Student: What is the target, and where does the antibody sit?

Tutor: It is a bacterial DNA-binding protein of the MmcQ/YjbR family. The site is mostly loops, rich in lysines and aromatic residues. The structures here, and every verdict on whether a mutation helps, harms or preserves binding, are computed rather than measured.

Student: The target sequence is: MKKNDLIEYIRTNYGSAPDYPWIKYPDYAVFRHRGNAKWFAIIMSVSADKIGAGDAEKVVDIVNVKAAPEMVGSLRLKDGIYPAYHMNKEHWVTIILDAEFSSEELKSLIDDSYRLTW

The starting antibody Fv, numbered sequentially along each chain, is: VH: EVQLVQSGAEVKKPGESLKISCKGSGYTFTAYLIGWVRQMPGKGLEWMGLIDPENSHAEYSPSFQGQVTISADKSITTAYLQWSSLKASDTAMYYCARVENDEFYLLDSWGQGTLVTVSS VL: DIVMTQTPLSSPVTLGQPASISCRSSQSLLSSYGNTSLSWLQQRPGQPPRLLIYEVSKRFSGVPDRFSGSGAGTDFTLKISRVEAEDVGVYYCMQMDFPEATFGGGTKVEIK

Predicted structure:
Amino acid sequence: MKKNDLIEYIRTNYGSAPDYPWIKYPDYAVFRHRGNAKWFAIIMSVSADKIGAGDAEKVVDIVNVKAAPEMVGSLRLKDGIYPAYHMNKEHWVTIILDAEFSSEELKSLIDDSYRLTW
Amino acid sequence: EVQLVQSGAEVKKPGESLKISCKGSGYTFTAYLIGWVRQMPGKGLEWMGLIDPENSHAEYSPSFQGQVTISADKSITTAYLQWSSLKASDTAMYYCARVENDEFYLLDSWGQGTLVTVSS
Amino acid sequence: DIVMTQTPLSSPVTLGQPASISCRSSQSLLSSYGNTSLSWLQQRPGQPPRLLIYEVSKRFSGVPDRFSGSGAGTDFTLKISRVEAEDVGVYYCMQMDFPEATFGGGTKVEIK
Repeated sequence: MKKNDLIEYIRTNYGSAPDYPWIKYPDYAVFRHRGNAKWFAIIMSVSADKIGAGDAEKVVDIVNVKAAPEMVGSLRLKDGIYPAYHMNKEHWVTIILDAEFSSEELKSLIDDSYRLTW
Repeated sequence: EVQLVQSGAEVKKPGESLKISCKGSGYTFTAYLIGWVRQMPGKGLEWMGLIDPENSHAEYSPSFQGQVTISADKSITTAYLQWSSLKASDTAMYYCARVENDEFYLLDSWGQGTLVTVSS
Repeated sequence: DIVMTQTPLSSPVTLGQPASISCRSSQSLLSSYGNTSLSWLQQRPGQPPRLLIYEVSKRFSGVPDRFSGSGAGTDFTLKISRVEAEDVGVYYCMQMDFPEATFGGGTKVEIK
């Protein structure tokens, strides 16, 4: 699933428009619960070496999502899931946004993050 | 108990190098960011930058970009602040702080500080 | 760049009386979701800073309820309902905008 498709999916299915809270990174998008303002997804574009997914020349789109602490370790064993970029690595994972990562699995992980942050 | 224990006070001359340390314990060190804060004598707090110890990626405040090096060694749960050539104006107290980055960004635990004195 | 301005610079207070500290940001800290990343720190004499208040009004763990935070947009206030001797020190407002943080200049609270 591509970055812009995911932004629209989250807006439509969770009623959450992107927030851009970082001046230095104006295209980093944060998605929050309307009631408690907790983050449940952060969409970024980073060089692949910063997450261990390739060379510094390659830029990848990613989403950080919260996961159950007991599942974080097993999730990171999957292709396309990495230790969370800049978020707490005990509670978050990074998922690569490319055509190869299952859209159904991505949506399930976002739904889990939404429920964990309620 | 979360603890950040910093290296001891330093007395240096201008032009000398220095590397001070911040050792984290009581938590998963690589799960959190570590920030550095300067406090010059009689002055307020200044943000210097932070590091992600998992991948050693550092971000610097513009005022400190190129002036210091922030690094970490996750195998010994330690972050570092380093000068290649100290100036008298580097005389200050230096704090490390743990950045909580789960629900909100907080500086939730602080080191005791390292006093650096640079004088002729 | 965001500038954080605190007033007063010094607040001498009679023991048991209230203290009020103001912080003003050069631009709004309000997000599109209505939350605001504004914190207050306390630095007692000879000690490192410690977190008192985050998200404008939320008390950090172990902070007495005589400390309260309020405000919105560009104007924020820390109140101590009844100042105790242990409250002597310098108070800083702080905003966090990853990967940056910006501190106010500090307000010294002292007895009498």

The first trial is D to Y at position 52 of VH, where the aspartate forms a salt bridge with target K89. What happens?

Tutor: Predicted affinity is far lower, and no reliable pose emerges. Trading a charge partner for a bulky ring is the likely cause.

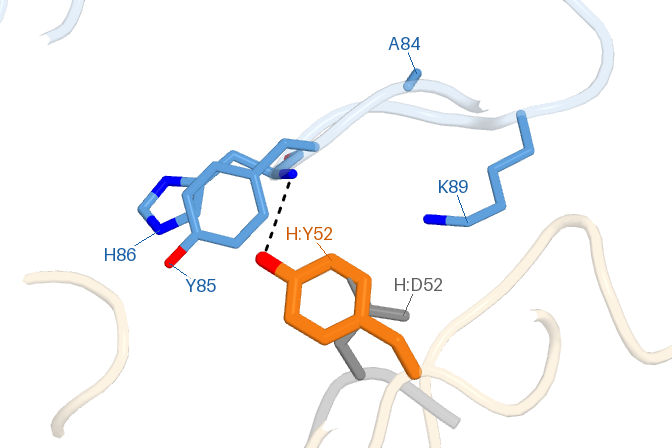
VH D to Y at position 52 near target H86 and K89, with the old side chain gray, the new orange and target residues blue. Here and below, any dashes link polar atoms that lie close in one sampled model; the text goes by what most predictions agree on, which may be fewer bonds.

Student: And N to H at position 35 of VL? The asparagine hydrogen-bonds to target R32 and touches A37.

Tutor: Predicted binding is about unchanged, so the start remains the incumbent, our best design so far. Histidine rests against R32, apparently an even trade.

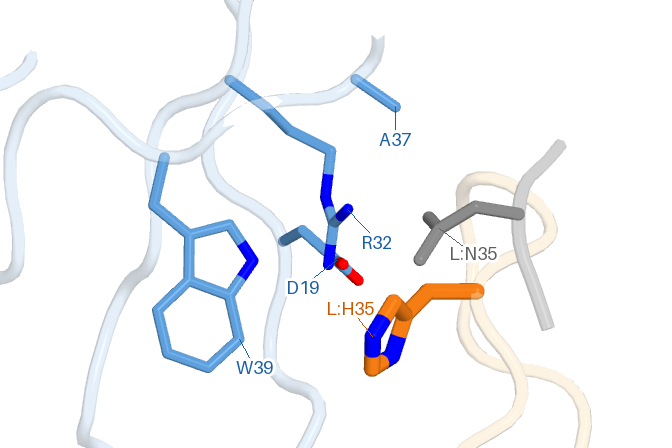
VL N to H at position 35, near target R32 and A37.

Student: What about A to N at position 31 of VH? Alanine touches target E90 and hydrogen-bonds with K89, backbone to backbone.

Tutor: That is a poorer predicted binder, with no dependable pose. Such close backbones may leave little room for a larger side chain.

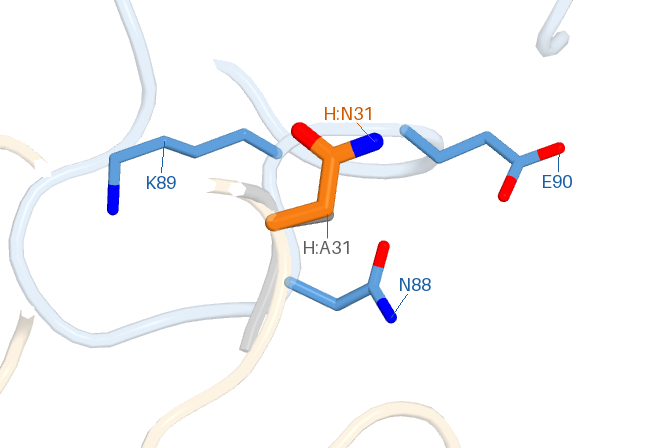
VH A to N at position 31, near target K89 and E90.

Student: Next, VH takes A to S at position 31 and D to N at position 52, while VL takes Q to W at position 27 and S to H at position 32. The old VH residues hold target K89; VL Q27 grazes target I23, and VL S32 hydrogen-bonds to target D19.

Tutor: The calculation strongly disfavors the set, and its pose is uncertain. Losing the K89 salt bridge is again a suspect, but no mutation is isolated.

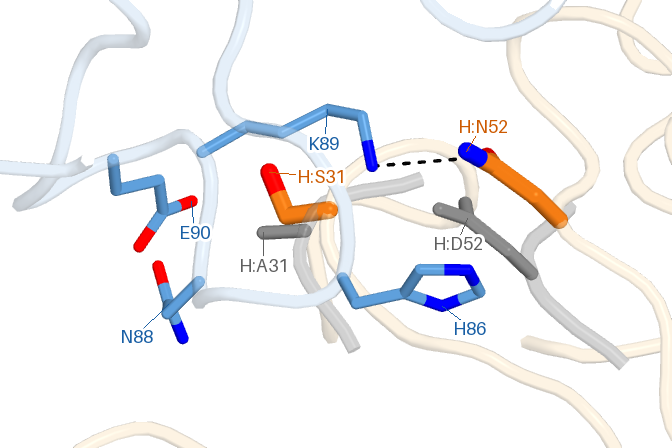
VH A to S at position 31 and D to N at position 52, near target K89 and E90.

Student: How does E to Y at position 54 of VH fare? The glutamate lies against target K89.

Tutor: Predicted affinity is higher, making this the incumbent. Tyrosine keeps that contact and reaches target P83, probably because its ring covers nonpolar surface better.

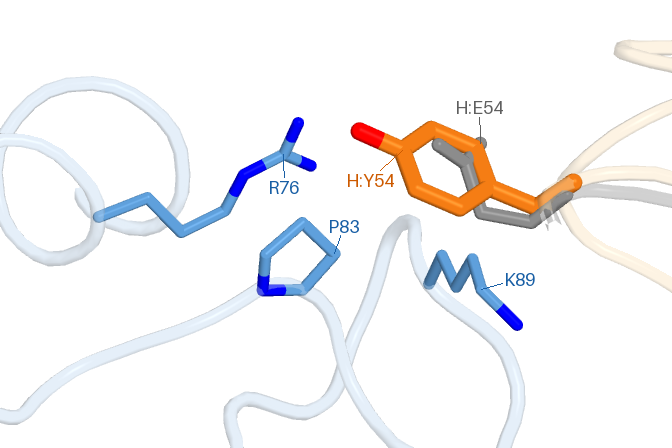
VH E to Y at position 54, near target P83 and K89.

Student: And D to G at position 102 of VH? The aspartate pairs with target K66 and hydrogen-bonds to H91 and W92.

Tutor: It is predicted to weaken binding greatly, leaving no trustworthy pose. Glycine presumably cannot sustain that polar network.

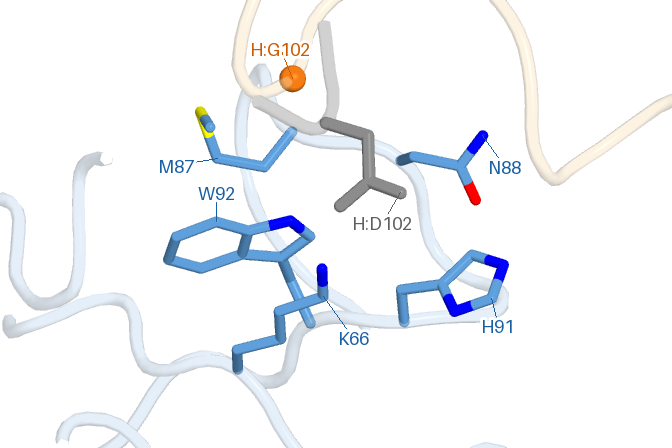
VH D to G at position 102, near target K66, H91 and W92.

Student: What of Y to G at position 33 of VL? Tyrosine hydrogen-bonds to target S16 and the A17 and R32 backbones, and lies against D19, F31 and R32.

Tutor: This is a better predicted binder and the new incumbent. Glycine's backbone hydrogen-bonds to D19, and VL S31 gains contacts with target D19 and P21. The loop may settle better without the side chain.

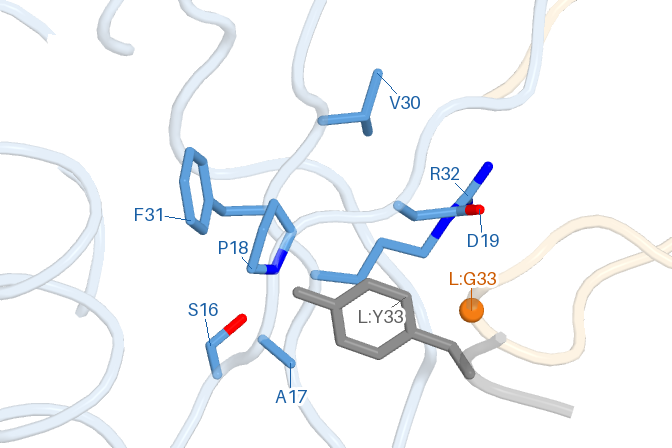
VL Y to G at position 33, near target S16, D19 and R32.

Student: Then D to P at position 102 of VH, the partner of target K66, H91 and W92?

Tutor: Predicted affinity is much lower. Proline touches target H86 and M87 instead, which seems a poor substitute for the carboxylate's bonds.

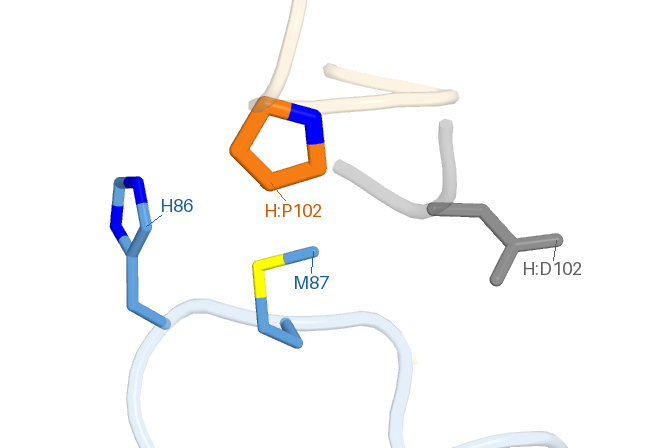
VH D to P at position 102, near target H86 and M87, with the old binder laid onto the new pose.

Student: And G to S at position 33 of VL, where the backbone bonds to target D19?

Tutor: It is a far poorer predicted binder. Serine hydrogen-bonds to target D19 and R32, while VL S31 loses target P21. Those contacts hardly explain so large a drop; perhaps the loop depends on glycine's flexibility.

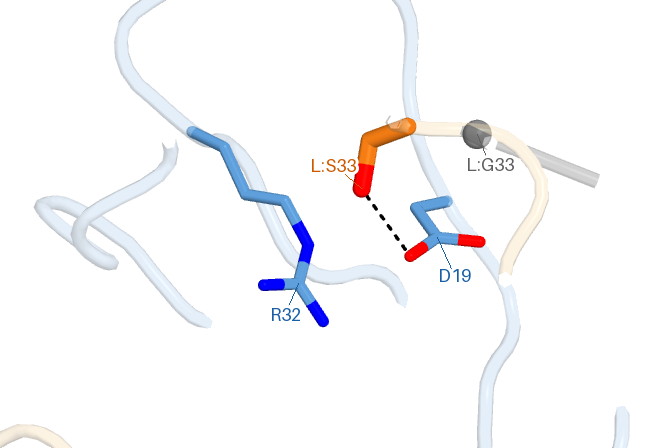
VL G to S at position 33, near target D19 and R32.

Student: Now VH takes Y to E at position 54, E to D at position 103 and F to Y at position 104, with G to N at position 33 of VL. In order, the old residues touch target P83 and K89, pair with K38 and K66, graze A37 and W39, and bond to D19.

Tutor: Together they are disfavored by the calculation. VH D103 keeps both salt bridges, and VH Y104 and VL N33 find target backbone hydrogen bonds. Undoing two earlier gains plausibly outweighs that, though the blame cannot be divided.

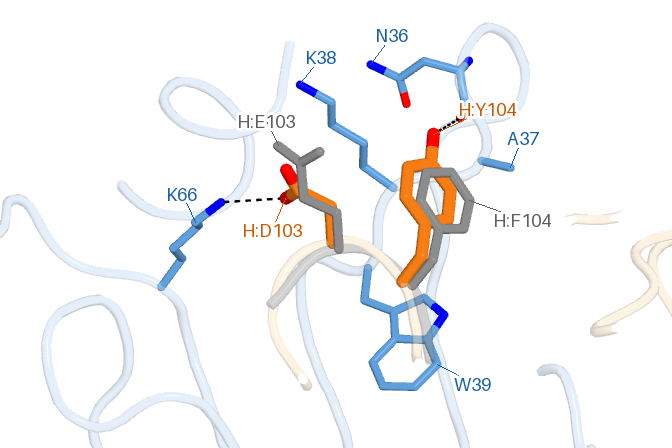
VH E to D at position 103 and F to Y at position 104, near target N36, K38 and K66.

Student: What about Y to I at position 105 of VH, which rests on target W39?

Tutor: Predicted affinity is lower. Isoleucine touches target W22 and W39, but a branched chain may fit those tryptophans less well than a flat ring.

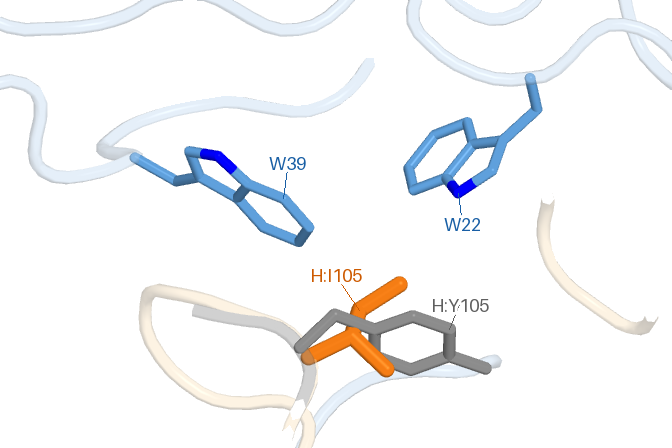
VH Y to I at position 105, near target W22 and W39.

Student: And E to N at position 103 of VH, which forms salt bridges with target K38 and K66?

Tutor: The calculation favors it, so it becomes the incumbent. Asparagine touches K38 and hydrogen-bonds to K66, while VH F104 and Y105 gain packing. Better seating of the loop may outweigh the lost charge.

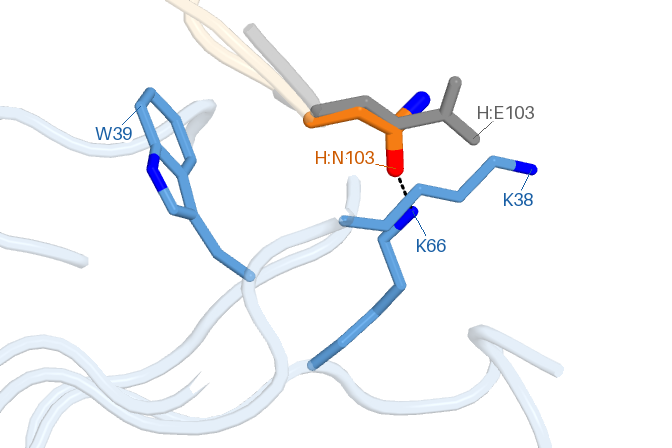
VH E to N at position 103, near target K38 and K66.

Student: Next is Y to F at position 105 of VH, where tyrosine touches target W22, W39 and M87 and bonds to the H86 backbone. VL adds Q to F at position 27, N to H at position 35 and P to I at position 99. Its Q27 has no stable contact, N35 touches target R32, and P99 touches target K24 and Y25.

Tutor: The combination is predicted to strengthen binding and is carried forward. VH F105 keeps the packing, VL F27 grazes target I23, and VL H35 stays on R32. VL I99, VH L33 and VH E59 now meet target H86, with E59 leaving K24 and Y25. Enclosing H86 may help, but no single mutation earns the credit.

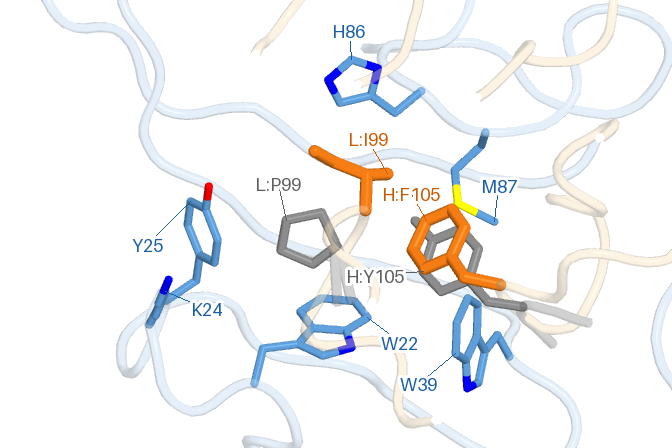
VH Y to F at position 105 and VL P to I at position 99, near target W22, W39 and H86.

Student: How about F to W at position 104 of VH, which only brushes target W39?

Tutor: Predicted affinity stays level, and the incumbent stands. Tryptophan lies against target K38 and W39, apparently adding little.

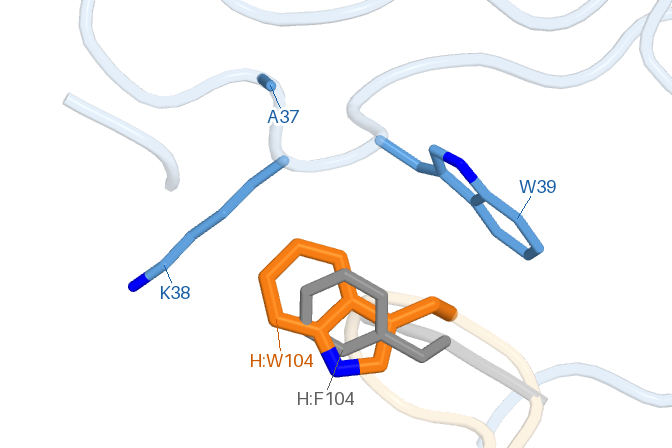
VH F to W at position 104, near target K38 and W39.

Student: Then VH takes N to D at position 101 and F to L at position 104, and VL takes S to R at position 31 and F to H at position 98. Respectively, the old residues hydrogen-bond to target H86 and N88, brush W39, bond to D19, and nestle among W22, Y25, Y28, M44 and H86.

Tutor: This is a much poorer predicted binder. VH D101 loses the H86 backbone bond, VL R31 loses D19, and VL H98 loses M44, while VH L104 still brushes W39. Any of those losses could contribute.

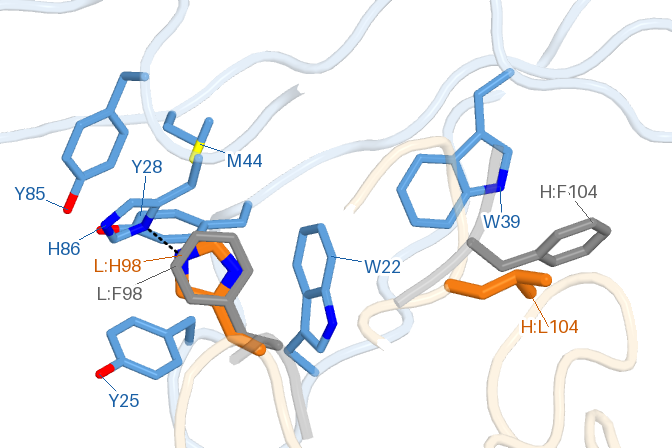
VL F to H at position 98 and VH F to L at position 104, near target W22, W39, M44 and H86.

Student: And F to Y at position 104 of VH alone, at that glancing contact with target W39?

Tutor: The calculation finds little difference, so phenylalanine stays. Tyrosine also just skims W39, suggesting its hydroxyl has little to do.

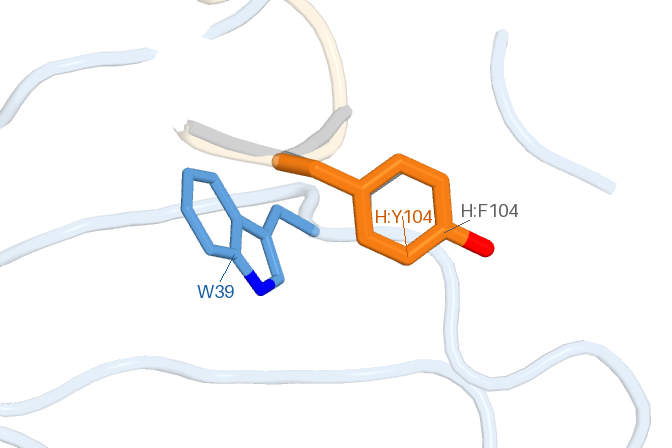
VH F to Y at position 104, near target W39.

Student: What if that mutation joins F to Q at position 27, I to P at position 99 and E to L at position 100 of VL? Those VL residues respectively graze target I23, touch H86, and bond to K24 and Y25.

Tutor: The set is predicted to weaken binding. Proline returns to K24 and Y25, leucine makes no lasting contact, and the other two remain marginal. Lost contacts around H86 and the missing K24 salt bridge are both plausible causes.

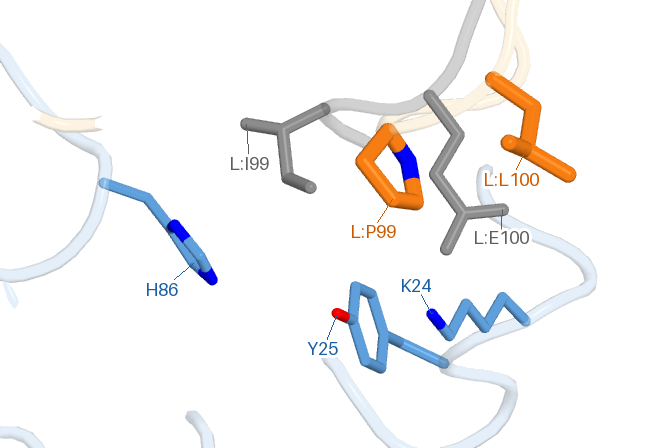
VL I to P at position 99 and E to L at position 100, near target K24, Y25 and H86.

Student: Which design is best overall?

Tutor: The incumbent, a far better predicted binder than the start. It carries the new residues Y54, N103 and F105 in VH, and F27, G33, H35 and I99 in VL: VH: EVQLVQSGAEVKKPGESLKISCKGSGYTFTAYLIGWVRQMPGKGLEWMGLIDPYNSHAEYSPSFQGQVTISADKSITTAYLQWSSLKASDTAMYYCARVENDNFFLLDSWGQGTLVTVSS VL: DIVMTQTPLSSPVTLGQPASISCRSSFSLLSSGGHTSLSWLQQRPGQPPRLLIYEVSKRFSGVPDRFSGSGAGTDFTLKISRVEAEDVGVYYCMQMDFIEATFGGGTKVEIK

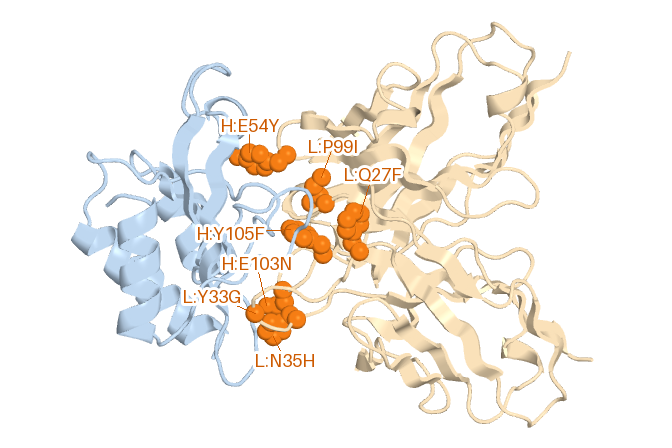
The final complex, with the target pale blue, the binder pale orange and side chains that differ from the start as orange spheres.

Student: So what does this target want from a binder?

Tutor: The predictions favor aspartates at VH 52 and 102, facing target K89 and K66, but neutral asparagine at VH 103. They favor aromatic rings at VH 54, against target P83, and VH 105, against the tryptophans, plus glycine at VL 33 beside target D19. VH 104 accepts any of the aromatics tried.

With evidence only from grouped mutations, they also favor hydrophobic VL F98 and I99 around target H86, hydrogen bonding from VH N101 and VL S31, and acidic VL E100 by target K24. They argue against replacing either anchoring aspartate, enlarging VH A31, removing the ring at VH 105, or giving VL 33 a side chain just to add contacts.